# Reshaping a nanobody loop against a Nonlabens sorting-domain protein

The target, from a Nonlabens protein containing a secretion system C-terminal sorting domain: MKILILSFLLGVMGFSSNAIPLEQPTTVHFQLVQKPEKMTLLANPIKDGTLKLSFEHVRSESVNVVIINSLGKRVFESKRSLNNQTQVFDVSSLASGIYFLRVNTDQSNFVKKLIVQ

The starting nanobody: QVQLQESGGGLVQAGGSLKLSCTASGLISDLDAMGWFRQIARKKREFVASIRLSDGSTNYLDSVKGRFIISRDDAKNTLYLQMNSLKPEDTAVYYCAASEVWQFPRDPRWYAYWGQGTQVTVSS

Predicted structure:
Amino acid sequence: MKILILSFLLGVMGFSSNAIPLEQPTTVHFQLVQKPEKMTLLANPIKDGTLKLSFEHVRSESVNVVIINSLGKRVFESKRSLNNQTQVFDVSSLASGIYFLRVNTDQSNFVKKLIVQ
Amino acid sequence: QVQLQESGGGLVQAGGSLKLSCTASGLISDLDAMGWFRQIARKKREFVASIRLSDGSTNYLDSVKGRFIISRDDAKNTLYLQMNSLKPEDTAVYYCAASEVWQFPRDPRWYAYWGQGTQVTVSS
């Protein structure tokens, strides 16, 4: 390699070692900051016949909501479009007791013990 | 939140054994179900085994009963799957899963927390 090529390679070596790694962090890098889907059950026990769910970072257009009683019977089922973060369901028909709530998105399952009073 | 970290997958000859581990961390005090599911390419996740954390009750897929043993170490918050007499049909990605609810131990839709999966390959 001639001196002119060495001076070019020296500049490239100085930059190539740094330039490629600086660009590469964008590809591997920030997967750690992608937040998982989250659901919050805003009130438990339910005292007013109203199931209130808050969603964060949910990427699905809709969710499936299922409530099972202690005997394993489905006592509530709804598919709800997610056009805002809070979803409210009328569950006033449920007797007092312990239930199991399942809410499914395309990517996540949310499961909670639900208490109705 | 609950995080699940799996290990112990790999390549093994038919008739061999592997032991999978799954360490649970985070807000784990409310968990009551842990289990193993597996996925063969382009198929639904298949139930393998589950254990109820409160009383140690177990469930197994019929085809693995007697060959696979689910167990746990409470002090380490670690779930195990001992897989013996492995067959090529056992080749899959194995997932650890956890739930606050034991009511439906075989149904993957009732498990809220999942690991990333570990590959098990059984050669003939």
């Amino acid at each position: 390699m001639k001196i002119l090529i060495l001076s070019f390679l020296l500049g490239v070596m100085g930059f190539s070692s740094n330039a490629i790694p600086l660009e590469q962090p964008t590809t591997v890098h920030f997967q750690l900051v992608q937040k998982p889907e989250k659901m919050t059950l805003l009130a438990n026990p339910i005292k007013d016949g109203t199931l209130k769910l808050s969603f964060e970072h949910v990427r699905s257009e809709s969710v499936n909501v299922v409530i099972i009683n202690s005997l394993g019977k489905r006592v509530f089922e709804s598919k709800r479009s997610l056009n805002n973060q809070t979803q409210v369901f009328d569950v006033s028909s449920l007797a007092s007791g312990i239930y199991f709530l399942r809410v499914n998105t395309d990517q996540s399952n949310f499961v909670k013990k639900l208490i109705v009073q | 939140q609950v995080q699940l970290q799996e290990s112990g997958g790999g390549l093994v000859q038919a008739g061999g054994s592997l032991k999978l581990s799954c360490t649970a961390s985070g807000l784990i005090s409310d968990l009551d179900a842990m289990g193993w599911f597996r996925q063969i390419a382009r198929k639904k996740r298949e139930f393998v085994a589950s254990i109820r954390l409160s009383d140690g009750s177990t469930n197994y897929l019929d085809s693995v009963k007697g060959r696979f043993i689910i167990s746990r170490d409470d002090a380490k918050n670690t779930l195990y799957l001992q897989m013996n007499s492995l067959k090529p049909e056992d080749t899959a990605v194995y997932y650890c899963a956890a739930s606050e609810v034991w009511q439906f131990p075989r149904d993957p839709r009732w498990y809220a927390y999942w690991g990333q999966g570990t590959q098990v390959t059984v050669s003939s």

The site lies mostly on strands, where the target's hydrophobic Ile68, Phe100 and Val111 sit among its positively charged Arg74, Arg102, Lys112 and Lys113. The nanobody meets it with its CDR3 loop. The binder's Val101, Gln103, Phe104, Trp110 and Ala112 rest on the hydrophobic patch, and its Glu100 forms a salt bridge with target Lys112. Numbering is sequential along each chain, with no antibody scheme.

All structures and binding effects here are computed, not measured. Each candidate is compared with the parent, the best design so far.

## 1. What does Arg52Ser do?

The modelled interface is about as good as before, so the parent stays. Neither arginine nor serine at this CDR2 position keeps a steady hold on the target. Elsewhere, a backbone hydrogen bond to target Asn109 passes from binder Pro108 to Arg109.

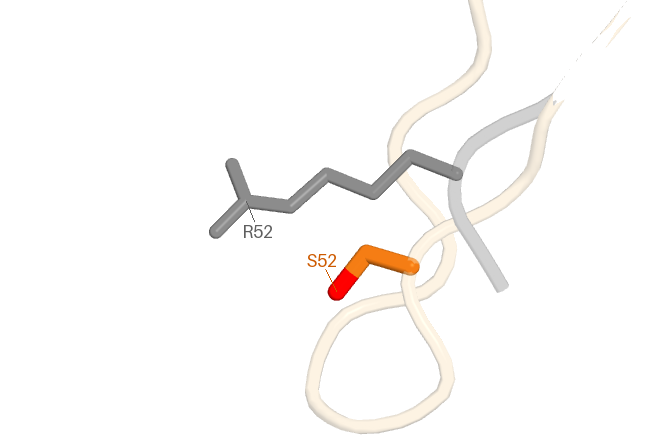
Arg52Ser, with the old side chain gray and the new one orange; target residues, blue in these close-ups, are too distant to appear. Each close-up shows one of several predicted models, with close polar atoms joined by dashes; the text counts only contacts that most of the models share.

## 2. How does Gln103Gly + Phe104Leu + Arg109Gly + Ala112Ser fare?

It underperforms badly in silico, with no reliable binding position. In the parent, these four residues lie against the target's Phe100, Ile68, Arg102 and Val111, respectively. Two glycines remove side chains and probably loosen the loop, but the blame cannot be divided.

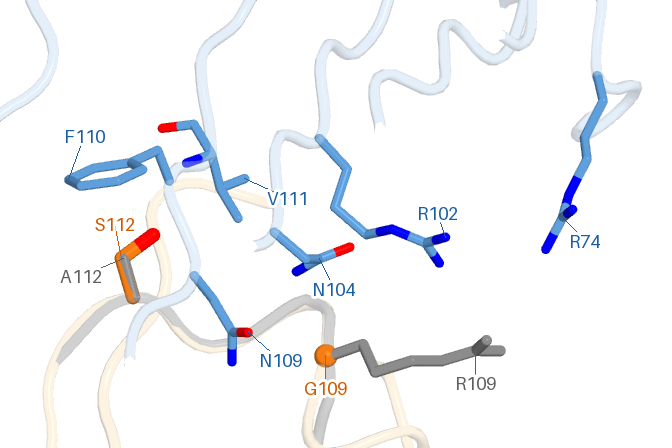
Arg109Gly and Ala112Ser, overlaid on the parent's pose near target Arg102, Asn104, Asn109 and Val111.

## 3. What comes of Ser99Thr + Val101Ile?

The modelled interface improves, and this becomes the parent. Binder residue 99 only grazes target Val111 either way. Ile101 keeps valine's contacts with target Phe100 and Val111 and also reaches Lys112 and Lys113. Its extra carbon plausibly fills spare room, though the threonine may contribute too.

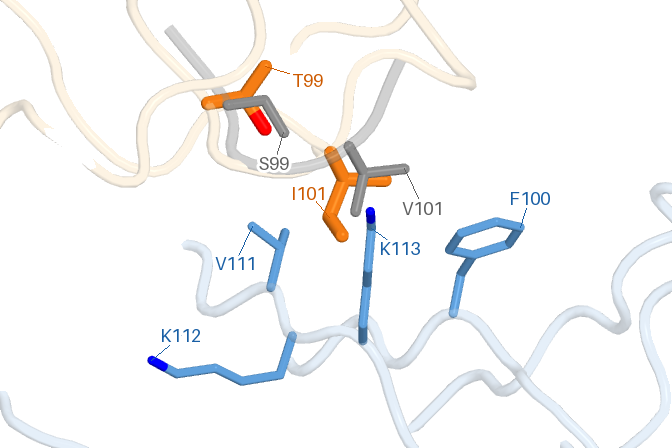
Val101Ile and Ser99Thr beside target Phe100, Val111, Lys112 and Lys113.

## 4. Where does Phe104His + Asp107His lead?

The modelled interface deteriorates sharply. Binder Phe104 rests on target Ile68 and Phe100, whereas the more polar histidine only brushes Ile68 and Gly72. Residue 107 loses its faint touch on target Arg102, along with a possibly useful negative charge. The nanobody shifts, breaking Glu100's salt bridge and Ile101's contacts with both target lysines.

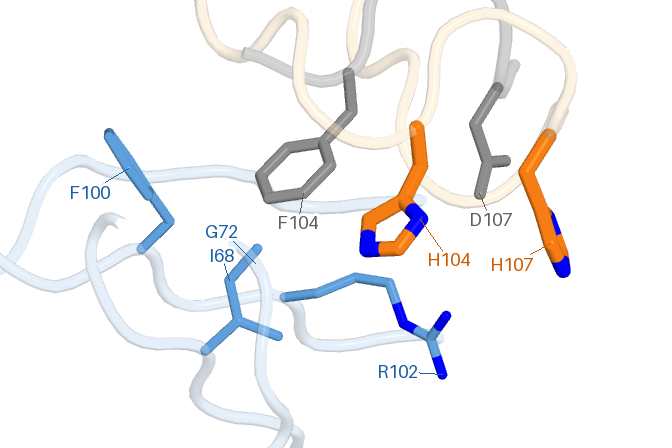
Phe104His and Asp107His with target Ile68, Gly72, Phe100 and Arg102.

## 5. What happens with Trp110Tyr + Tyr111His?

This pair is expected to hurt considerably, and the complex becomes uncertain. Binder Trp110 spreads across target Ile68, Phe100, Leu101, Arg102 and Val111, a surface that tyrosine's single ring may not cover. Binder Tyr111, which makes a backbone hydrogen bond to target Asn109, changes too, so neither effect is isolated.

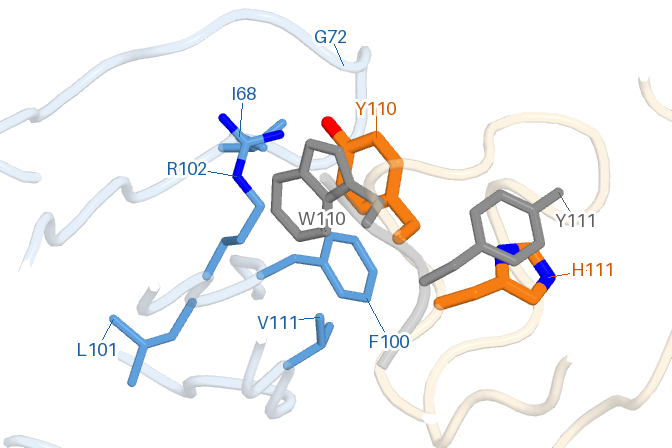
Trp110Tyr and Tyr111His near target Ile68, Phe100, Leu101, Arg102 and Val111.

## 6. And Phe104Ser + Arg109Lys?

The candidate underperforms heavily in silico and has no dependable placement. Serine removes the ring that covers target Ile68 and Phe100. Lysine keeps Arg109's charge but lacks its flat guanidinium group, which may matter for lying against target Arg102.

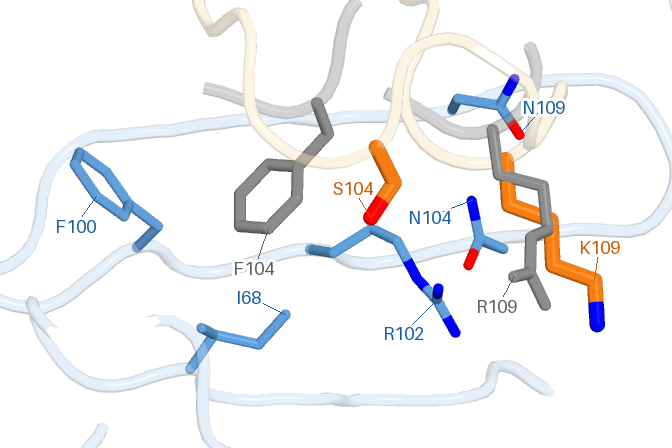
Arg109Lys and Phe104Ser with target Ile68, Phe100, Arg102, Asn104 and Asn109.

## 7. What is the effect of Gln103Met + Asp107Tyr?

The modelled interface deteriorates greatly. Methionine still leans on target Phe100, but Tyr107 lacks aspartate's light contact with target Arg102. The nanobody moves, separating its Ile101 from target Lys113 and its Phe104 from target Phe100. Both candidates replacing Asp107 shift, hinting that it steadies the loop.

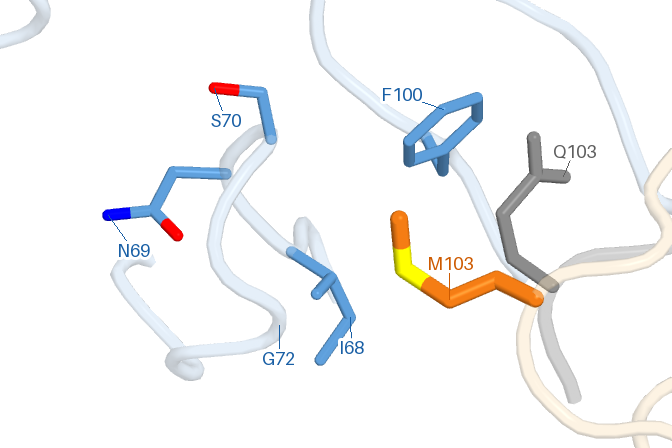
Gln103Met beside target Ile68, Gly72 and Phe100.

## 8. How does Ile101Leu + Arg109Asp + Trp110Lys + Ala112Gly compare?

It is expected to hurt severely, and no trustworthy complex emerges. Aspartate might seem a good answer to target Arg74 and Arg102, which sit close to the binder's like-charged Arg109. Any such benefit is hidden, perhaps because lysine replaces tryptophan on the hydrophobic patch while two other contacting residues also change.

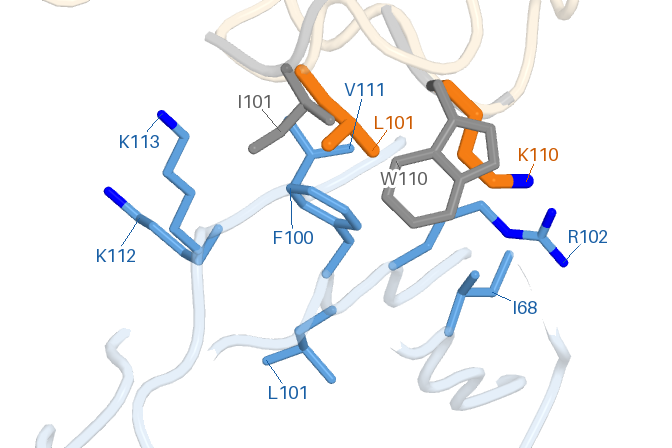
Ile101Leu and Trp110Lys, overlaid on the parent's pose near target Ile68, Phe100, Arg102 and Val111.

## 9. What follows from Arg109Asn + Tyr111Thr?

In silico it underperforms by a wide margin, with no clear docking position. The parent's residues make backbone hydrogen bonds to target Asn104 and Asn109, and its arginine also rests on target Arg102. Although Trp110 remains, shortening both its neighbors may cost packing or alter the loop's shape.

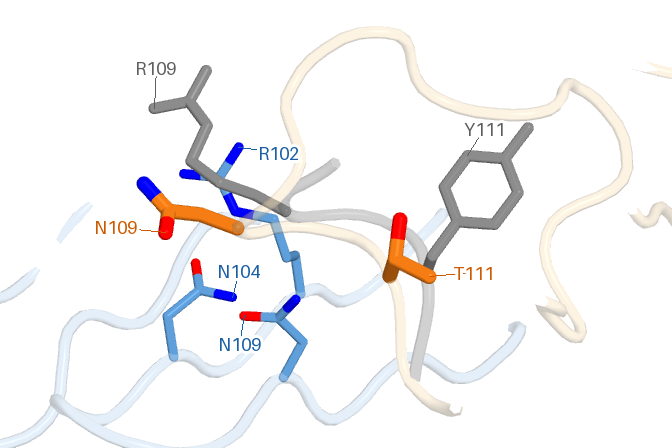
Arg109Asn and Tyr111Thr, overlaid on the parent's pose near target Arg102, Asn104 and Asn109.

## 10. What about Thr99Val + Ile101Leu + Phe104Tyr + Tyr111Asn?

The modelled interface deteriorates drastically, leaving the binding position unresolved. Leucine branches differently from the isoleucine fitted against target Phe100 and Val111, and tyrosine adds a hydroxyl to the ring on target Ile68. These look mild, but they arrive with two further substitutions, so the cause stays open.

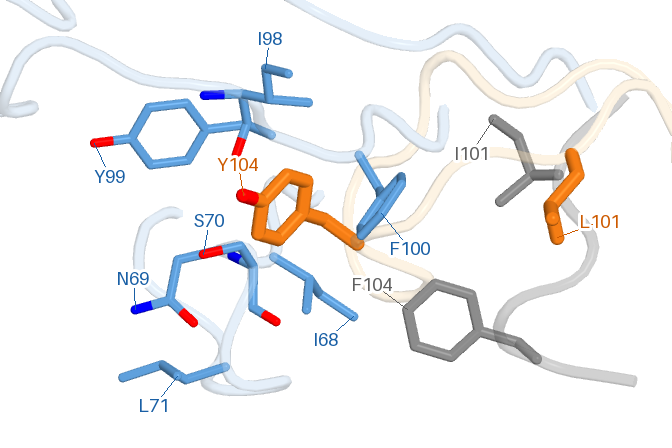
Ile101Leu and Phe104Tyr, overlaid on the parent's pose near target Ile68 and Phe100.

## 11. How does Ile101Phe + Trp110Asp turn out?

It is expected to hurt a great deal, and the nanobody finds no convincing placement. Both original residues contact target Phe100 and Val111. Aspartate offers a small charged group where a broad ring lay, while phenylalanine adds bulk. Either could disrupt the fit.

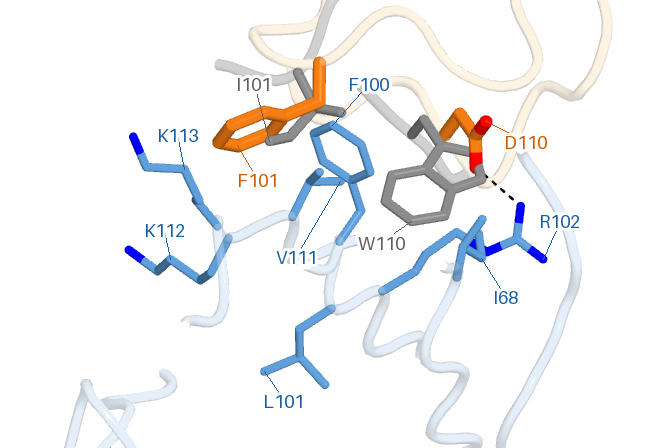
Ile101Phe and Trp110Asp with target Ile68, Phe100, Arg102 and Val111.

## 12. What does Arg106Glu bring?

It outperforms the parent in silico and replaces it. Neither side chain at this CDR3 position touches the target consistently, so contacts do not explain the gain. Reversing the charge may ease longer-range repulsion from the site's arginines and lysines.

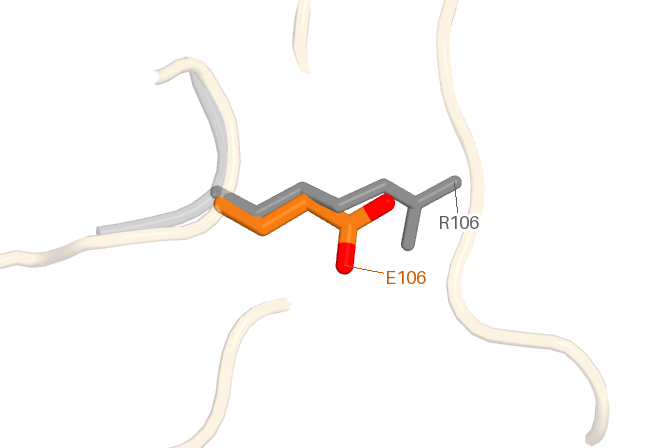
Arg106Glu, with no target residue near enough to be drawn.

## 13. What does Ile101Phe do by itself?

The modelled interface deteriorates steeply. Phenylalanine still meets target Phe100 and Val111 but loses Lys112 and Lys113. The binder's Gln103 and Phe104 also leave target Phe100, and its Trp110 leaves target Leu101. The rigid ring seems to fit poorly enough to disturb the surrounding loop.

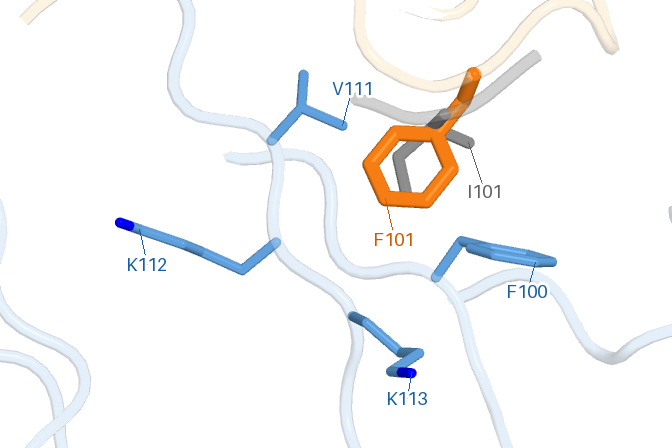
Ile101Phe beside target Phe100, Val111, Lys112 and Lys113.

## 14. Where does Arg52Ser + Trp102Tyr + Gln103Leu + Ala112Ser land?

The combination is expected to help, and it becomes the parent. Where alanine only skimmed target Asn109 and Val111, Ser112 hydrogen-bonds to the backbone of that asparagine. Leu103 gives target Phe100 a nonpolar partner, while binder residues 52 and 102 still have no lasting contact.

The gain comes despite Ile101 losing target Lys113 and Phe104 losing target Phe100. The new hydrogen bond is a plausible contributor, but only Arg52Ser has been tried alone, with little effect.

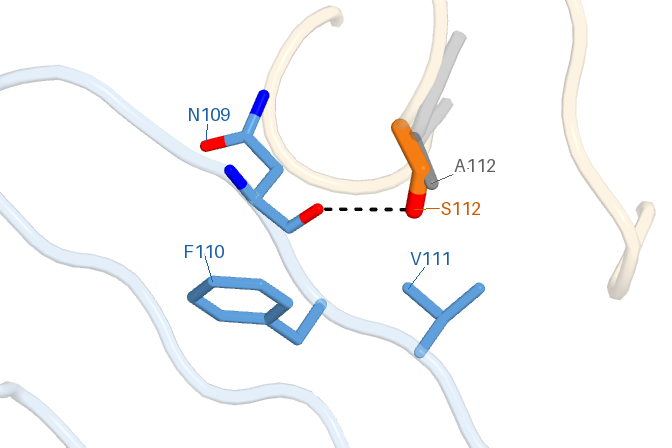
Ala112Ser next to target Asn109, Phe110 and Val111.

## 15. What results from Ile101Leu + Trp110Ala + Tyr111Ile + Ser112Thr?

This candidate strongly underperforms in silico, without a credible binding arrangement. Alanine cannot span target Ile68, Phe100, Arg102 and Val111 as tryptophan does. The other substitutions alter a hydrophobic contact and two residues bonded to target Asn109, so the damage may be shared.

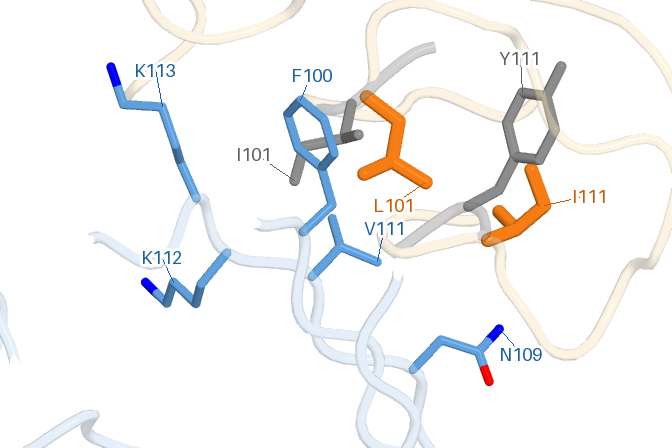
Ile101Leu and Tyr111Ile, overlaid on the parent's pose near target Phe100, Asn109 and Val111.

## 16. How does Pro108Gln + Arg109Met + Trp110Tyr + Ser112Gln perform?

The modelled interface deteriorates so far that the nanobody's position is uncertain. The parent's residues here cover the hydrophobic patch and hydrogen-bond to target Asn104 and Asn109. Losing proline may relax the loop just as the ring at binder position 110 shrinks.

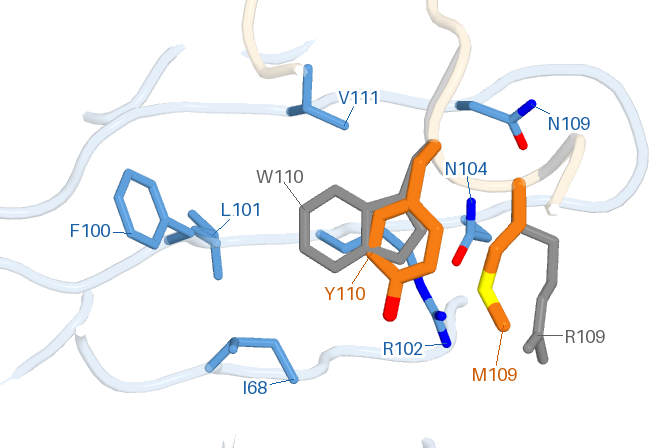
Trp110Tyr and Arg109Met, overlaid on the parent's pose near target Ile68, Phe100, Arg102 and Asn104.

## What this target wants from a binder

The best design is candidate 14: QVQLQESGGGLVQAGGSLKLSCTASGLISDLDAMGWFRQIARKKREFVASISLSDGSTNYLDSVKGRFIISRDDAKNTLYLQMNSLKPEDTAVYYCAATEIYLFPEDPRWYSYWGQGTQVTVSS

It carries Arg52Ser + Ser99Thr + Val101Ile + Trp102Tyr + Gln103Leu + Arg106Glu + Ala112Ser. It far outperforms the start in silico, with a confidently predicted interface.

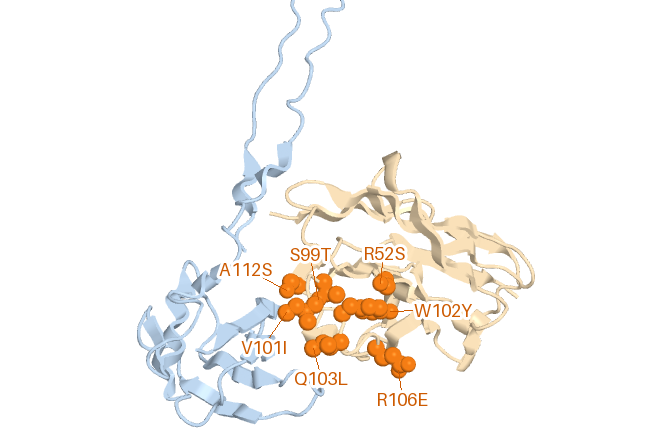
The final complex, with the target pale blue, the binder pale orange and the substituted side chains as orange spheres.

The predictions favor hydrophobic CDR3 side chains over the target's Ile68, Phe100 and Val111: a broad tryptophan at binder position 110, isoleucine at 101 and, less certainly, leucine at 103. Beside them, they favor the binder's Pro108, Arg109, Tyr111 and small, polar Ser112, which hydrogen-bond with target Asn104 and Asn109. At binder position 106, glutamate is preferred to arginine, perhaps because the site is positively charged.

The clearest thing to avoid is phenylalanine at binder position 101. Every candidate replacing Phe104, Asp107, Arg109, Trp110 or Tyr111 also fares much worse in silico, though always with other substitutions present. The cautious reading is to keep them all, even Arg109 with its like-charged neighbors on the target.